# Substitutions in an antibody against L-2,4-diaminobutyric acid acetyltransferase

The target was L-2,4-diaminobutyric acid acetyltransferase from Acidimicrobiales, an enzyme of ectoine biosynthesis.

Target sequence: MTTTTPTSAAGPAGATGPTFRAPTASDGPAMWDLARASGLDENSPYAYVMWGEYHAGTSVVAVDDDGDLVGFVMGFRVPAAPETVFVWQVATSEACRGQGIAARLLDSLVERTGAEAVEATVTPGNDPSAALFRGLGKRHGKRVEETPLFAEDLFPGDHEAEVRFRIPVGTP

The binder was an antibody Fv, comprising the variable domains of a heavy chain (HC) and a light chain (LC).

Starting design: VH: QVQLKESGPGLVQPSQTLSLTCTVSGFSFSKSGVNWVRQATGRGLEWMGGVLDDGITLYNSALKSRLTITRDTSKSQVFLKMHSLQSEDTATYYCARSKGDGPYEPDDMDAWGQGTTVTVSS VL: DIQMTQSPASLSASLGETVTIECRASEDVLMYLAWYQQKPGKSPQLLIYNADDLETGVPSRFSGSGSGTQYSLKINSLQSEDVASYFCQHTLRSPTTFGGGTKLELK

Here is the predicted structure of the unmutated complex.
Amino acid sequence: MTTTTPTSAAGPAGATGPTFRAPTASDGPAMWDLARASGLDENSPYAYVMWGEYHAGTSVVAVDDDGDLVGFVMGFRVPAAPETVFVWQVATSEACRGQGIAARLLDSLVERTGAEAVEATVTPGNDPSAALFRGLGKRHGKRVEETPLFAEDLFPGDHEAEVRFRIPVGTP
Amino acid sequence: QVQLKESGPGLVQPSQTLSLTCTVSGFSFSKSGVNWVRQATGRGLEWMGGVLDDGITLYNSALKSRLTITRDTSKSQVFLKMHSLQSEDTATYYCARSKGDGPYEPDDMDAWGQGTTVTVSS
Amino acid sequence: DIQMTQSPASLSASLGETVTIECRASEDVLMYLAWYQQKPGKSPQLLIYNADDLETGVPSRFSGSGSGTQYSLKINSLQSEDVASYFCQHTLRSPTTFGGGTKLELK
């Protein structure tokens, strides 16, 4: 059996890596596992199951050739401004680091939702997330709007303030 | 203040194992990854692999079967071991710091060592 | 793997001229594209990252542009110290790969 996989093969579009699709409730457990492995805030597994069911249209999962979930982005349409998609979490698998999955998840999210803007919050020391969202803006020819949103004293405990990143992604 | 310096043998026999050390100063491994890149005389650059800020290692698939990259945080050192050397492995070997402003991927390299030349003689 | 193709392989130009070096990726690299300068006998040095962002300390006569699969490095008002080889690199995913290089010489 030949196992050669040439980069120029007549495979499907984007055959250089994982497949991107909307989640289902069945993806919830894998998303929960990945979020925990990635050091994100601990949440109930119910949140990920529920998100895969009710917010599938504003979320994307990346799945490898073996069918394993290797990344996700979860978001929702802002109720007062439904042309804006707010991204709650982005996570990628440690085993698949260095494959551009986070950037590709965001591009897939924009394409699939038709959003006019993407928003997220980033803590001031989180340079990788800041670069991720600024990169999205650059690809759309737009400057990211960075404004304070959640002051530190809004949170119980020692949570840092959160800066809103608003990324216009609609074309004229 | 950021410095990287490669060290190791300049001459190695075919089929032997190459061992190189990159000694760094002026930055923290928790903030930046370190890469190994080689260049044969008069040729282009080939990324060999690297260790990310979180300790995950990535390898060029062409070299993965014979390459091991490790680090020792307490000594500020990154190591390269490559087995089964051949004449094609004759090159200048560089270590280089990842810039660290990329989102989750292999990054640009904003600081480079001076390089160490390794010759594989028959 | 993503293949990076540079053109031209070599280039001769006069002081004060503007030169452009091209880099093509075999697939969209999402503007994760860097340019390096390597002077004879020296290590590479980063010039441009994220396709068009100038690294600290690099003269403003250098600029990058492009998106998708096609990128360019431009040197305005060529200086004698710009004699070097230039390499593009994608940094979208592992393995990061470099173009074959462009050797720039003075006429």

The site combined a loop running from E94 to G100, the strand residues V90 and T92, and helical surfaces including A102, A103, R104, L132, K138 and R139. Numbering is sequential along each chain. Antibody residues are marked HC or LC, and unmarked residues belong to the target.

All structures and binding outcomes described here were computed, not measured. Each mutant was built on and compared with the baseline, the best design up to that point.

## 1. LC N50W

LC N50, in CDR-L2, made a backbone hydrogen bond with K138. Tryptophan here was predicted to weaken binding. The ring packed against A131, R134 and K138, but the hydrogen bond disappeared, the pose shifted and HC Y104 left L132. Its bulk probably displaced the antibody.

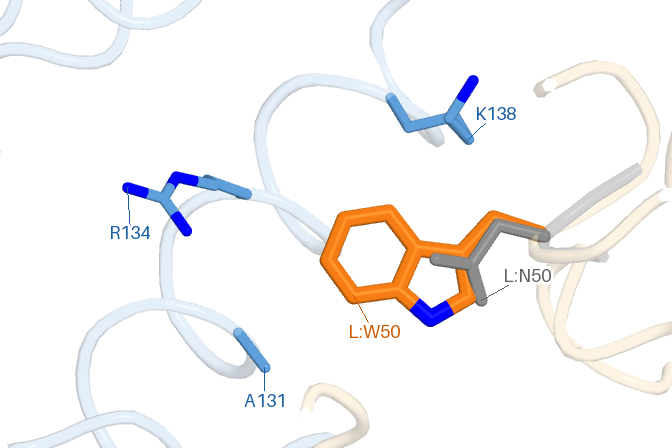
LC N50W is shown beside target A131, R134 and K138, with the old side chain gray, the new one orange and target residues blue. Only one of the repeated predictions is pictured each time, with dashes for its possible hydrogen bonds; some don't hold up in repeat predictions, and the text doesn't count them.

## 2. HC I56H + LC D53W

HC I56, in CDR-H2, rested against E94, while LC D53, in CDR-L2, formed a salt bridge with K138. The mutant underperformed badly in silico, and no reliable pose emerged. Losing an acidic partner of K138 was a plausible cause, although the histidine may also have contributed.

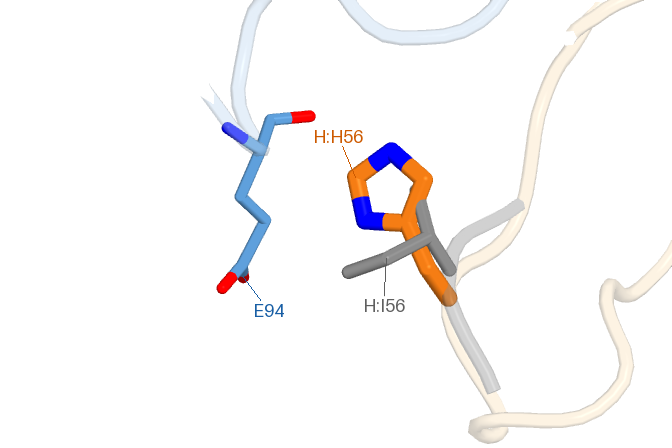
HC I56H is overlaid on the earlier pose near target E94.

## 3. LC D53E + LC L92K

LC D53 paired with K138, and LC L92, in CDR-L3, shared a backbone-to-backbone hydrogen bond with G100. Together, these substitutions were predicted to weaken binding severely, leaving the pose uncertain. Glutamate preserved the negative charge, so the likelier culprit was lysine, which brought a positive charge near R104.

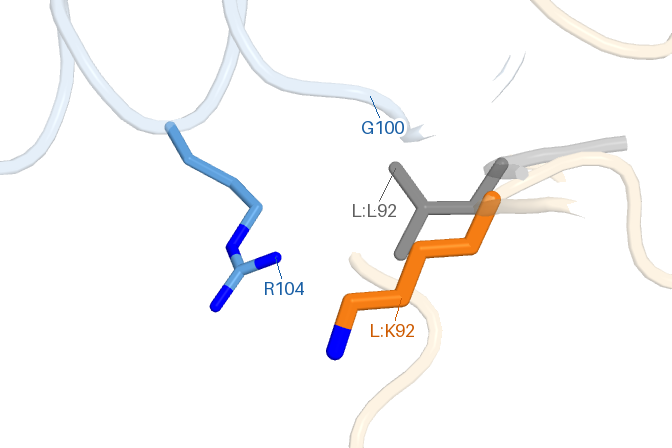
LC L92K is overlaid on the earlier pose near target G100 and R104.

## 4. LC R93D

LC R93, in CDR-L3, lay against Q99 and close to the like charge of R104. With aspartate, the mutant roughly matched the baseline in silico and was not kept. It retained the Q99 contact and formed a salt bridge with R104; the contacts did not explain why this brought no gain.

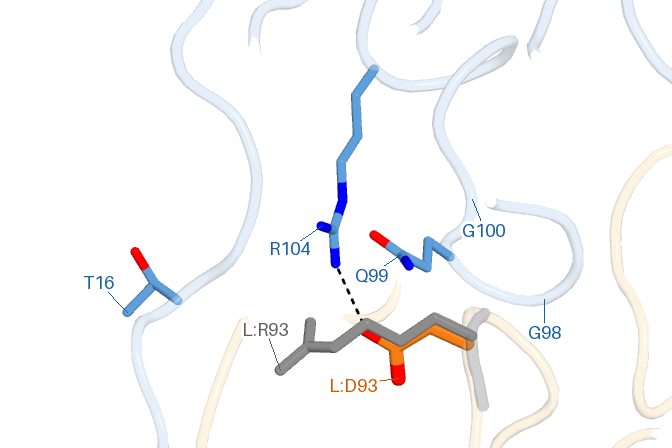
LC R93D is shown with target Q99, G100 and R104.

## 5. HC L52M + LC L30I

HC L52, in CDR-H2, packed against R97, and LC L30, in CDR-L1, against R139. Despite its conservative chemistry, this mutant fell far below the baseline in silico and could not be placed reliably. Side-chain shape may have mattered at one or both positions.

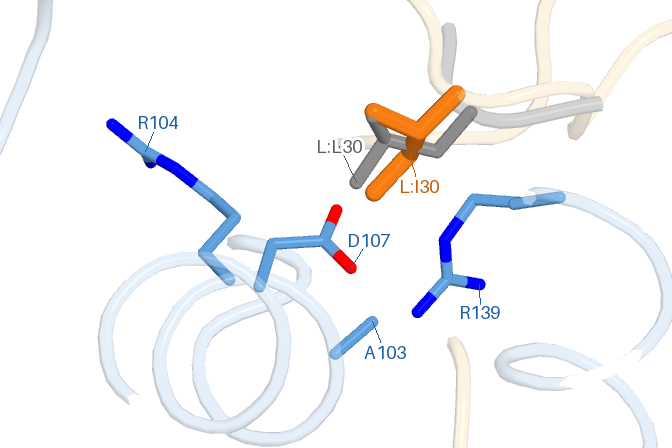
LC L30I is shown with target A103, R104, D107 and R139.

## 6. HC L58P + LC Y32L

HC L58, in CDR-H2, only grazed R97 and G98, whereas LC Y32, in CDR-L1, packed against A103. The pair was predicted to weaken binding greatly and gave no dependable pose. Proline could have distorted the backbone, or leucine could have covered the small alanine less well than an aromatic ring.

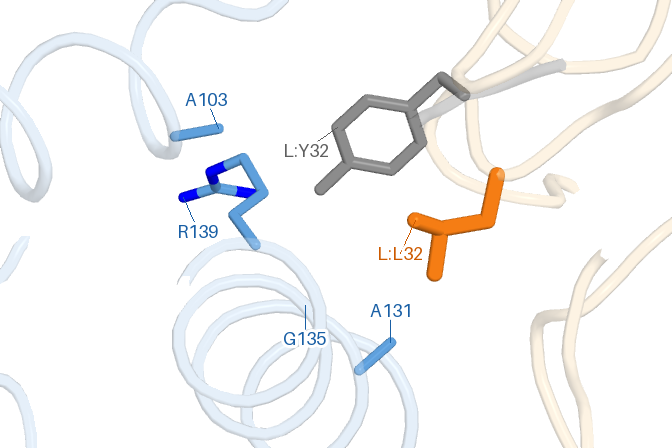
LC Y32L is shown with target A103, A131, G135 and R139.

## 7. HC P106T + HC D107Y

Neither of these CDR-H3 residues had a stable contact with the target. The mutant outperformed the baseline in silico, and both substitutions were carried forward. In a shifted pose, HC Y107 packed against G98 and hydrogen-bonded to its backbone, which glycine leaves accessible to a large ring. HC T106 made no lasting contact, but removing proline may have let the loop adjust, so credit could not be divided.

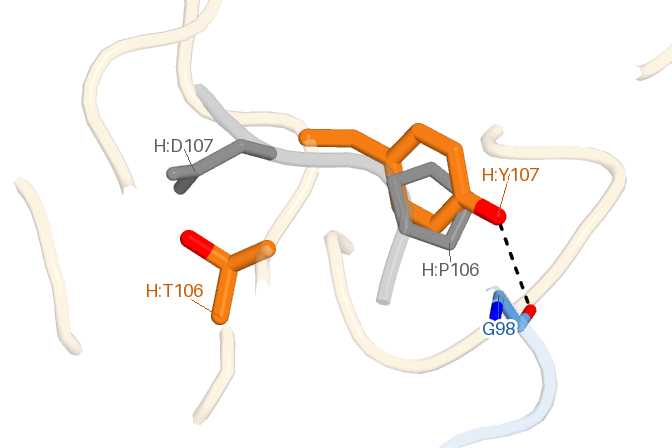
HC P106T + HC D107Y is shown near target G98, with the old binder overlaid on the new pose.

## 8. HC I56K + LC R93Q

HC I56 touched E94, while LC R93 touched Q99 and faced the positive R104. These substitutions were predicted to strengthen binding, and the mutant became the baseline. HC K56 packed against R97, and HC Y104 gained contact with S129. LC Q93 stayed on Q99 and hydrogen-bonded to R104, plausibly replacing repulsion with a neutral polar fit.

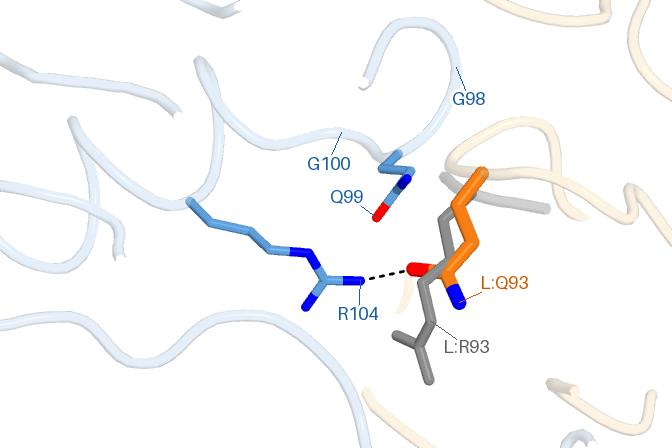
LC R93Q is shown with target G98, Q99, G100 and R104.

## 9. LC Q93E

LC Q93 contacted Q99 and hydrogen-bonded to R104. Glutamate left predicted binding about the same, so glutamine stayed. The acid kept the Q99 contact and formed a salt bridge with R104. As in mutant 4, that bridge offered no advantage, perhaps because stripping water from the charges offset their attraction.

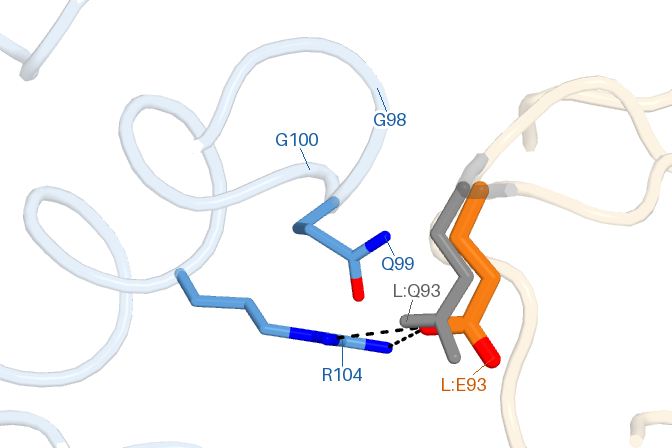
LC Q93E is shown with target G98, Q99, G100 and R104.

## 10. LC Q93R

This substitution restored arginine where LC Q93 met Q99 and R104. It underperformed in silico. Like charges were again close, and added contacts elsewhere, including LC L30 against R104, did not compensate. The reversion indicated that glutamine had contributed to mutant 8. Since aspartate had earlier only tied with arginine, side-chain length or the surrounding design probably mattered alongside charge.

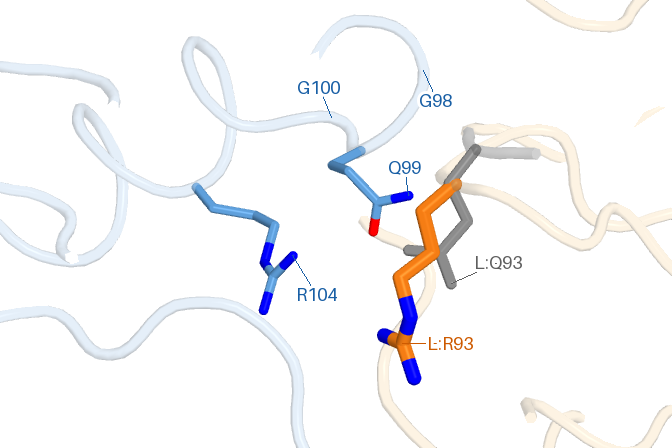
LC Q93R is shown with target G98, Q99, G100 and R104.

## 11. HC Y104E + LC L30W

HC Y104, in CDR-H3, lay against A102, P128, S129 and L132, while LC L30 touched A103 and R139. Predicted binding weakened sharply. The pose moved, HC E104 contacted G100 and its backbone instead, and HC G102 lost a backbone hydrogen bond with R97. LC W30 added contact with R104. An acid probably suited the tyrosine's largely nonpolar patch poorly, though the bulky tryptophan could share the blame.

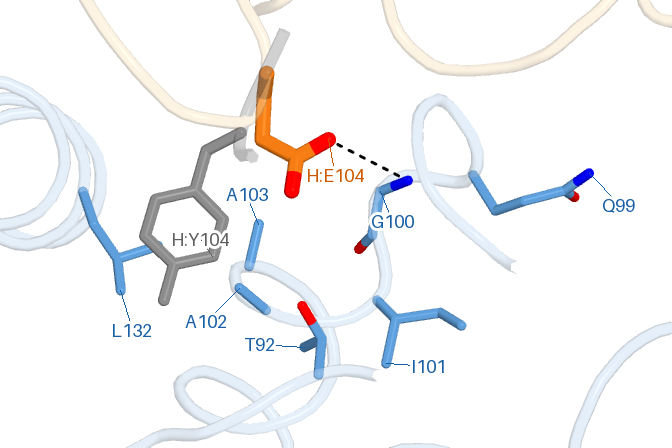
HC Y104E is shown with target T92, G100, A102, A103 and L132.

## 12. HC D54S

HC D54, in CDR-H2, formed a salt bridge with R97 but also sat near the acidic E94. Serine was predicted to strengthen binding and entered the baseline. HC S54 hydrogen-bonded to E94, and HC Y104 gained a hydrogen bond to the V90 backbone. Relieving repulsion apparently outweighed the lost bridge, perhaps because HC D53 and HC E105 still paired with R97.

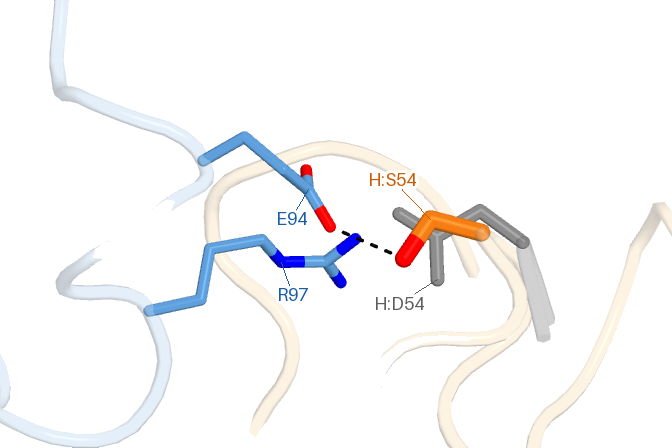
HC D54S is shown with target E94 and R97.

## 13. HC G102L + LC D53E

HC G102, in CDR-H3, made a backbone hydrogen bond with R97, and LC D53 paired with K138. This mutant underperformed the baseline in silico. LC E53 kept the salt bridge and HC L102 reached P128, but the bonds from HC G102 to R97 and HC Y104 to V90 were lost. The loop may have needed glycine's small size or flexibility.

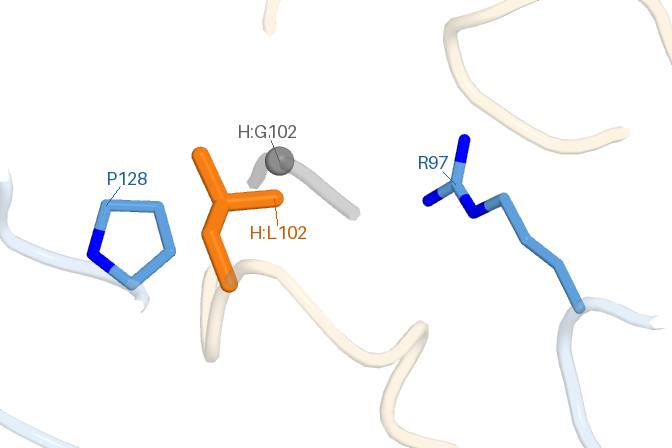
HC G102L is shown near target R97 and P128, with the old binder overlaid on the new pose.

## 14. HC E105R + LC L92R

HC E105, in CDR-H3, formed a salt bridge with R97, while LC L92 lightly brushed G98, Q99, G100 and R104. A large loss of binding was predicted, with no credible pose. Each substitution put a positive charge near a target arginine, so either could have caused repulsion.

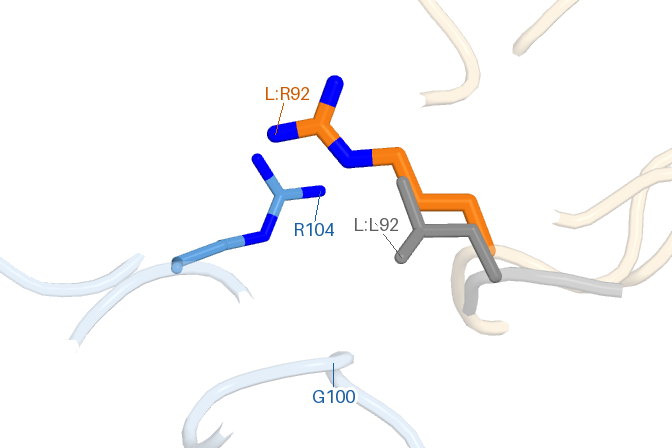
LC L92R is overlaid on the earlier pose near target G100 and R104.

## 15. HC S54D + HC P103G

HC S54 hydrogen-bonded to E94, and HC P103, in CDR-H3, packed against P128. The combination was predicted to weaken binding. HC D54 regained both the R97 bridge and its proximity to E94, while HC G103 only skimmed R97. Hydrogen bonds from HC K56 to A95, HC G102 to R97 and HC Y104 to V90 vanished. Renewed repulsion agreed with mutant 12, and a looser loop may have added to the cost.

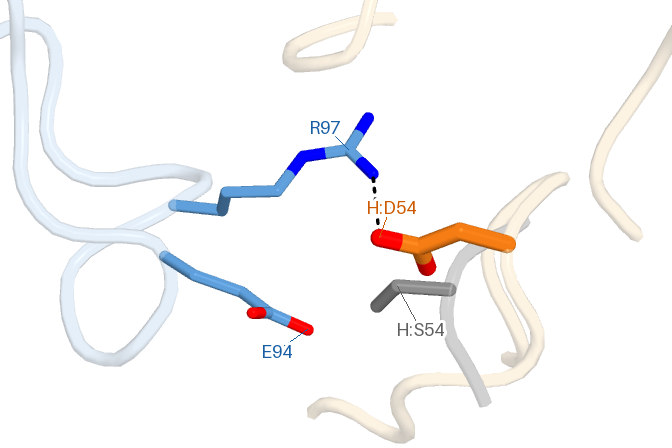
HC S54D is shown with target E94 and R97.

## 16. LC D52R

LC D52, in CDR-L2, both packed against K138 and formed a salt bridge with it. With arginine, the mutant underperformed by a wide margin in silico and lacked a trustworthy pose. Reversing this one charge most likely turned an important attraction into repulsion.

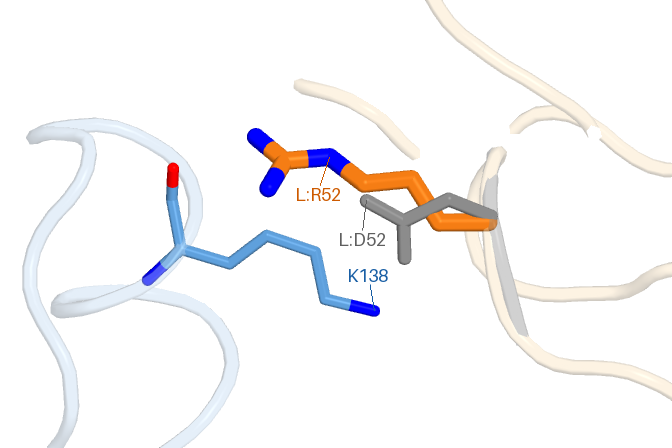
LC D52R is overlaid on the earlier pose near target K138.

## 17. HC L58Y + HC Y104T

HC L58 made glancing contact with R97 and G98. HC Y104 packed against V90, A102, P128, S129 and L132 and hydrogen-bonded to the V90 backbone. The mutant underperformed in silico. HC Y58 packed against R97 and bonded to its backbone, but HC G102 lost its bond there and HC T104 held no stable contact. Threonine was probably too short to fill the tyrosine's place.

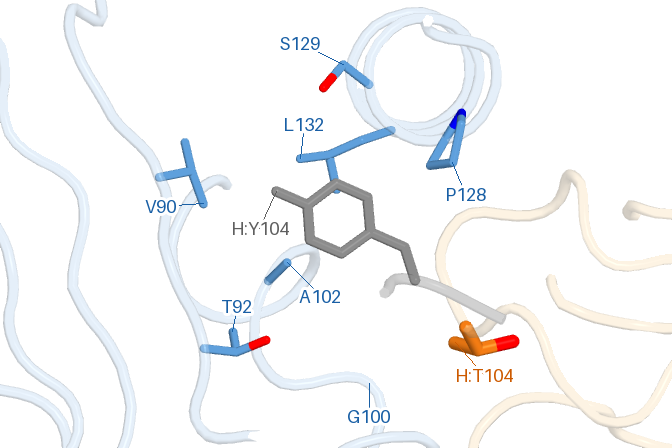
HC Y104T is shown with target V90, A102, P128, S129 and L132.

## The final design

Mutant 12 was the best design overall, carrying HC D54S + HC I56K + HC P106T + HC D107Y + LC R93Q. It far outperformed the starting antibody in silico, and its interface was modelled with confidence.

Final design: VH: QVQLKESGPGLVQPSQTLSLTCTVSGFSFSKSGVNWVRQATGRGLEWMGGVLDSGKTLYNSALKSRLTITRDTSKSQVFLKMHSLQSEDTATYYCARSKGDGPYETYDMDAWGQGTTVTVSS VL: DIQMTQSPASLSASLGETVTIECRASEDVLMYLAWYQQKPGKSPQLLIYNADDLETGVPSRFSGSGSGTQYSLKINSLQSEDVASYFCQHTLQSPTTFGGGTKLELK

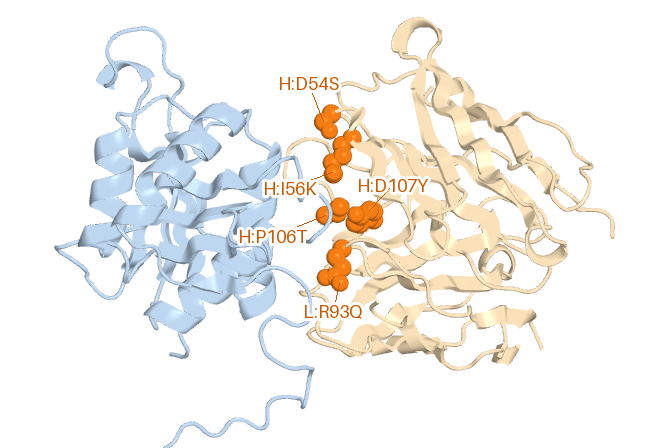
The final complex is shown with the target pale blue, the antibody pale orange and substituted side chains as orange spheres.

## What this target wants from a binder

The predictions favored acids facing the target's basic residues: LC D52 and LC D53 at K138, and HC D53 and HC E105 at R97. Beside E94, they preferred a neutral hydrogen-bonding serine at HC 54 to another acid. Facing R104, glutamine and glutamate served about equally at LC 93.

The best model placed tyrosine at HC 104, across the patch from V90 to L132, and at HC 107, against G98. It retained HC G102 and HC P103 in the same loop, the small LC N50 beside K138, and hydrophobic contacts from HC L52 to R97, LC L30 and LC M31 to R139, and LC Y32 to A103. Evidence for most of these came from paired substitutions or modelled contacts alone.

The predictions argued against arginine at LC 52 or LC 93, tryptophan at LC 50 and aspartate at HC 54. Less directly, they disfavored positive charge at LC 92 or HC 105 and the loss of the ring at HC 104.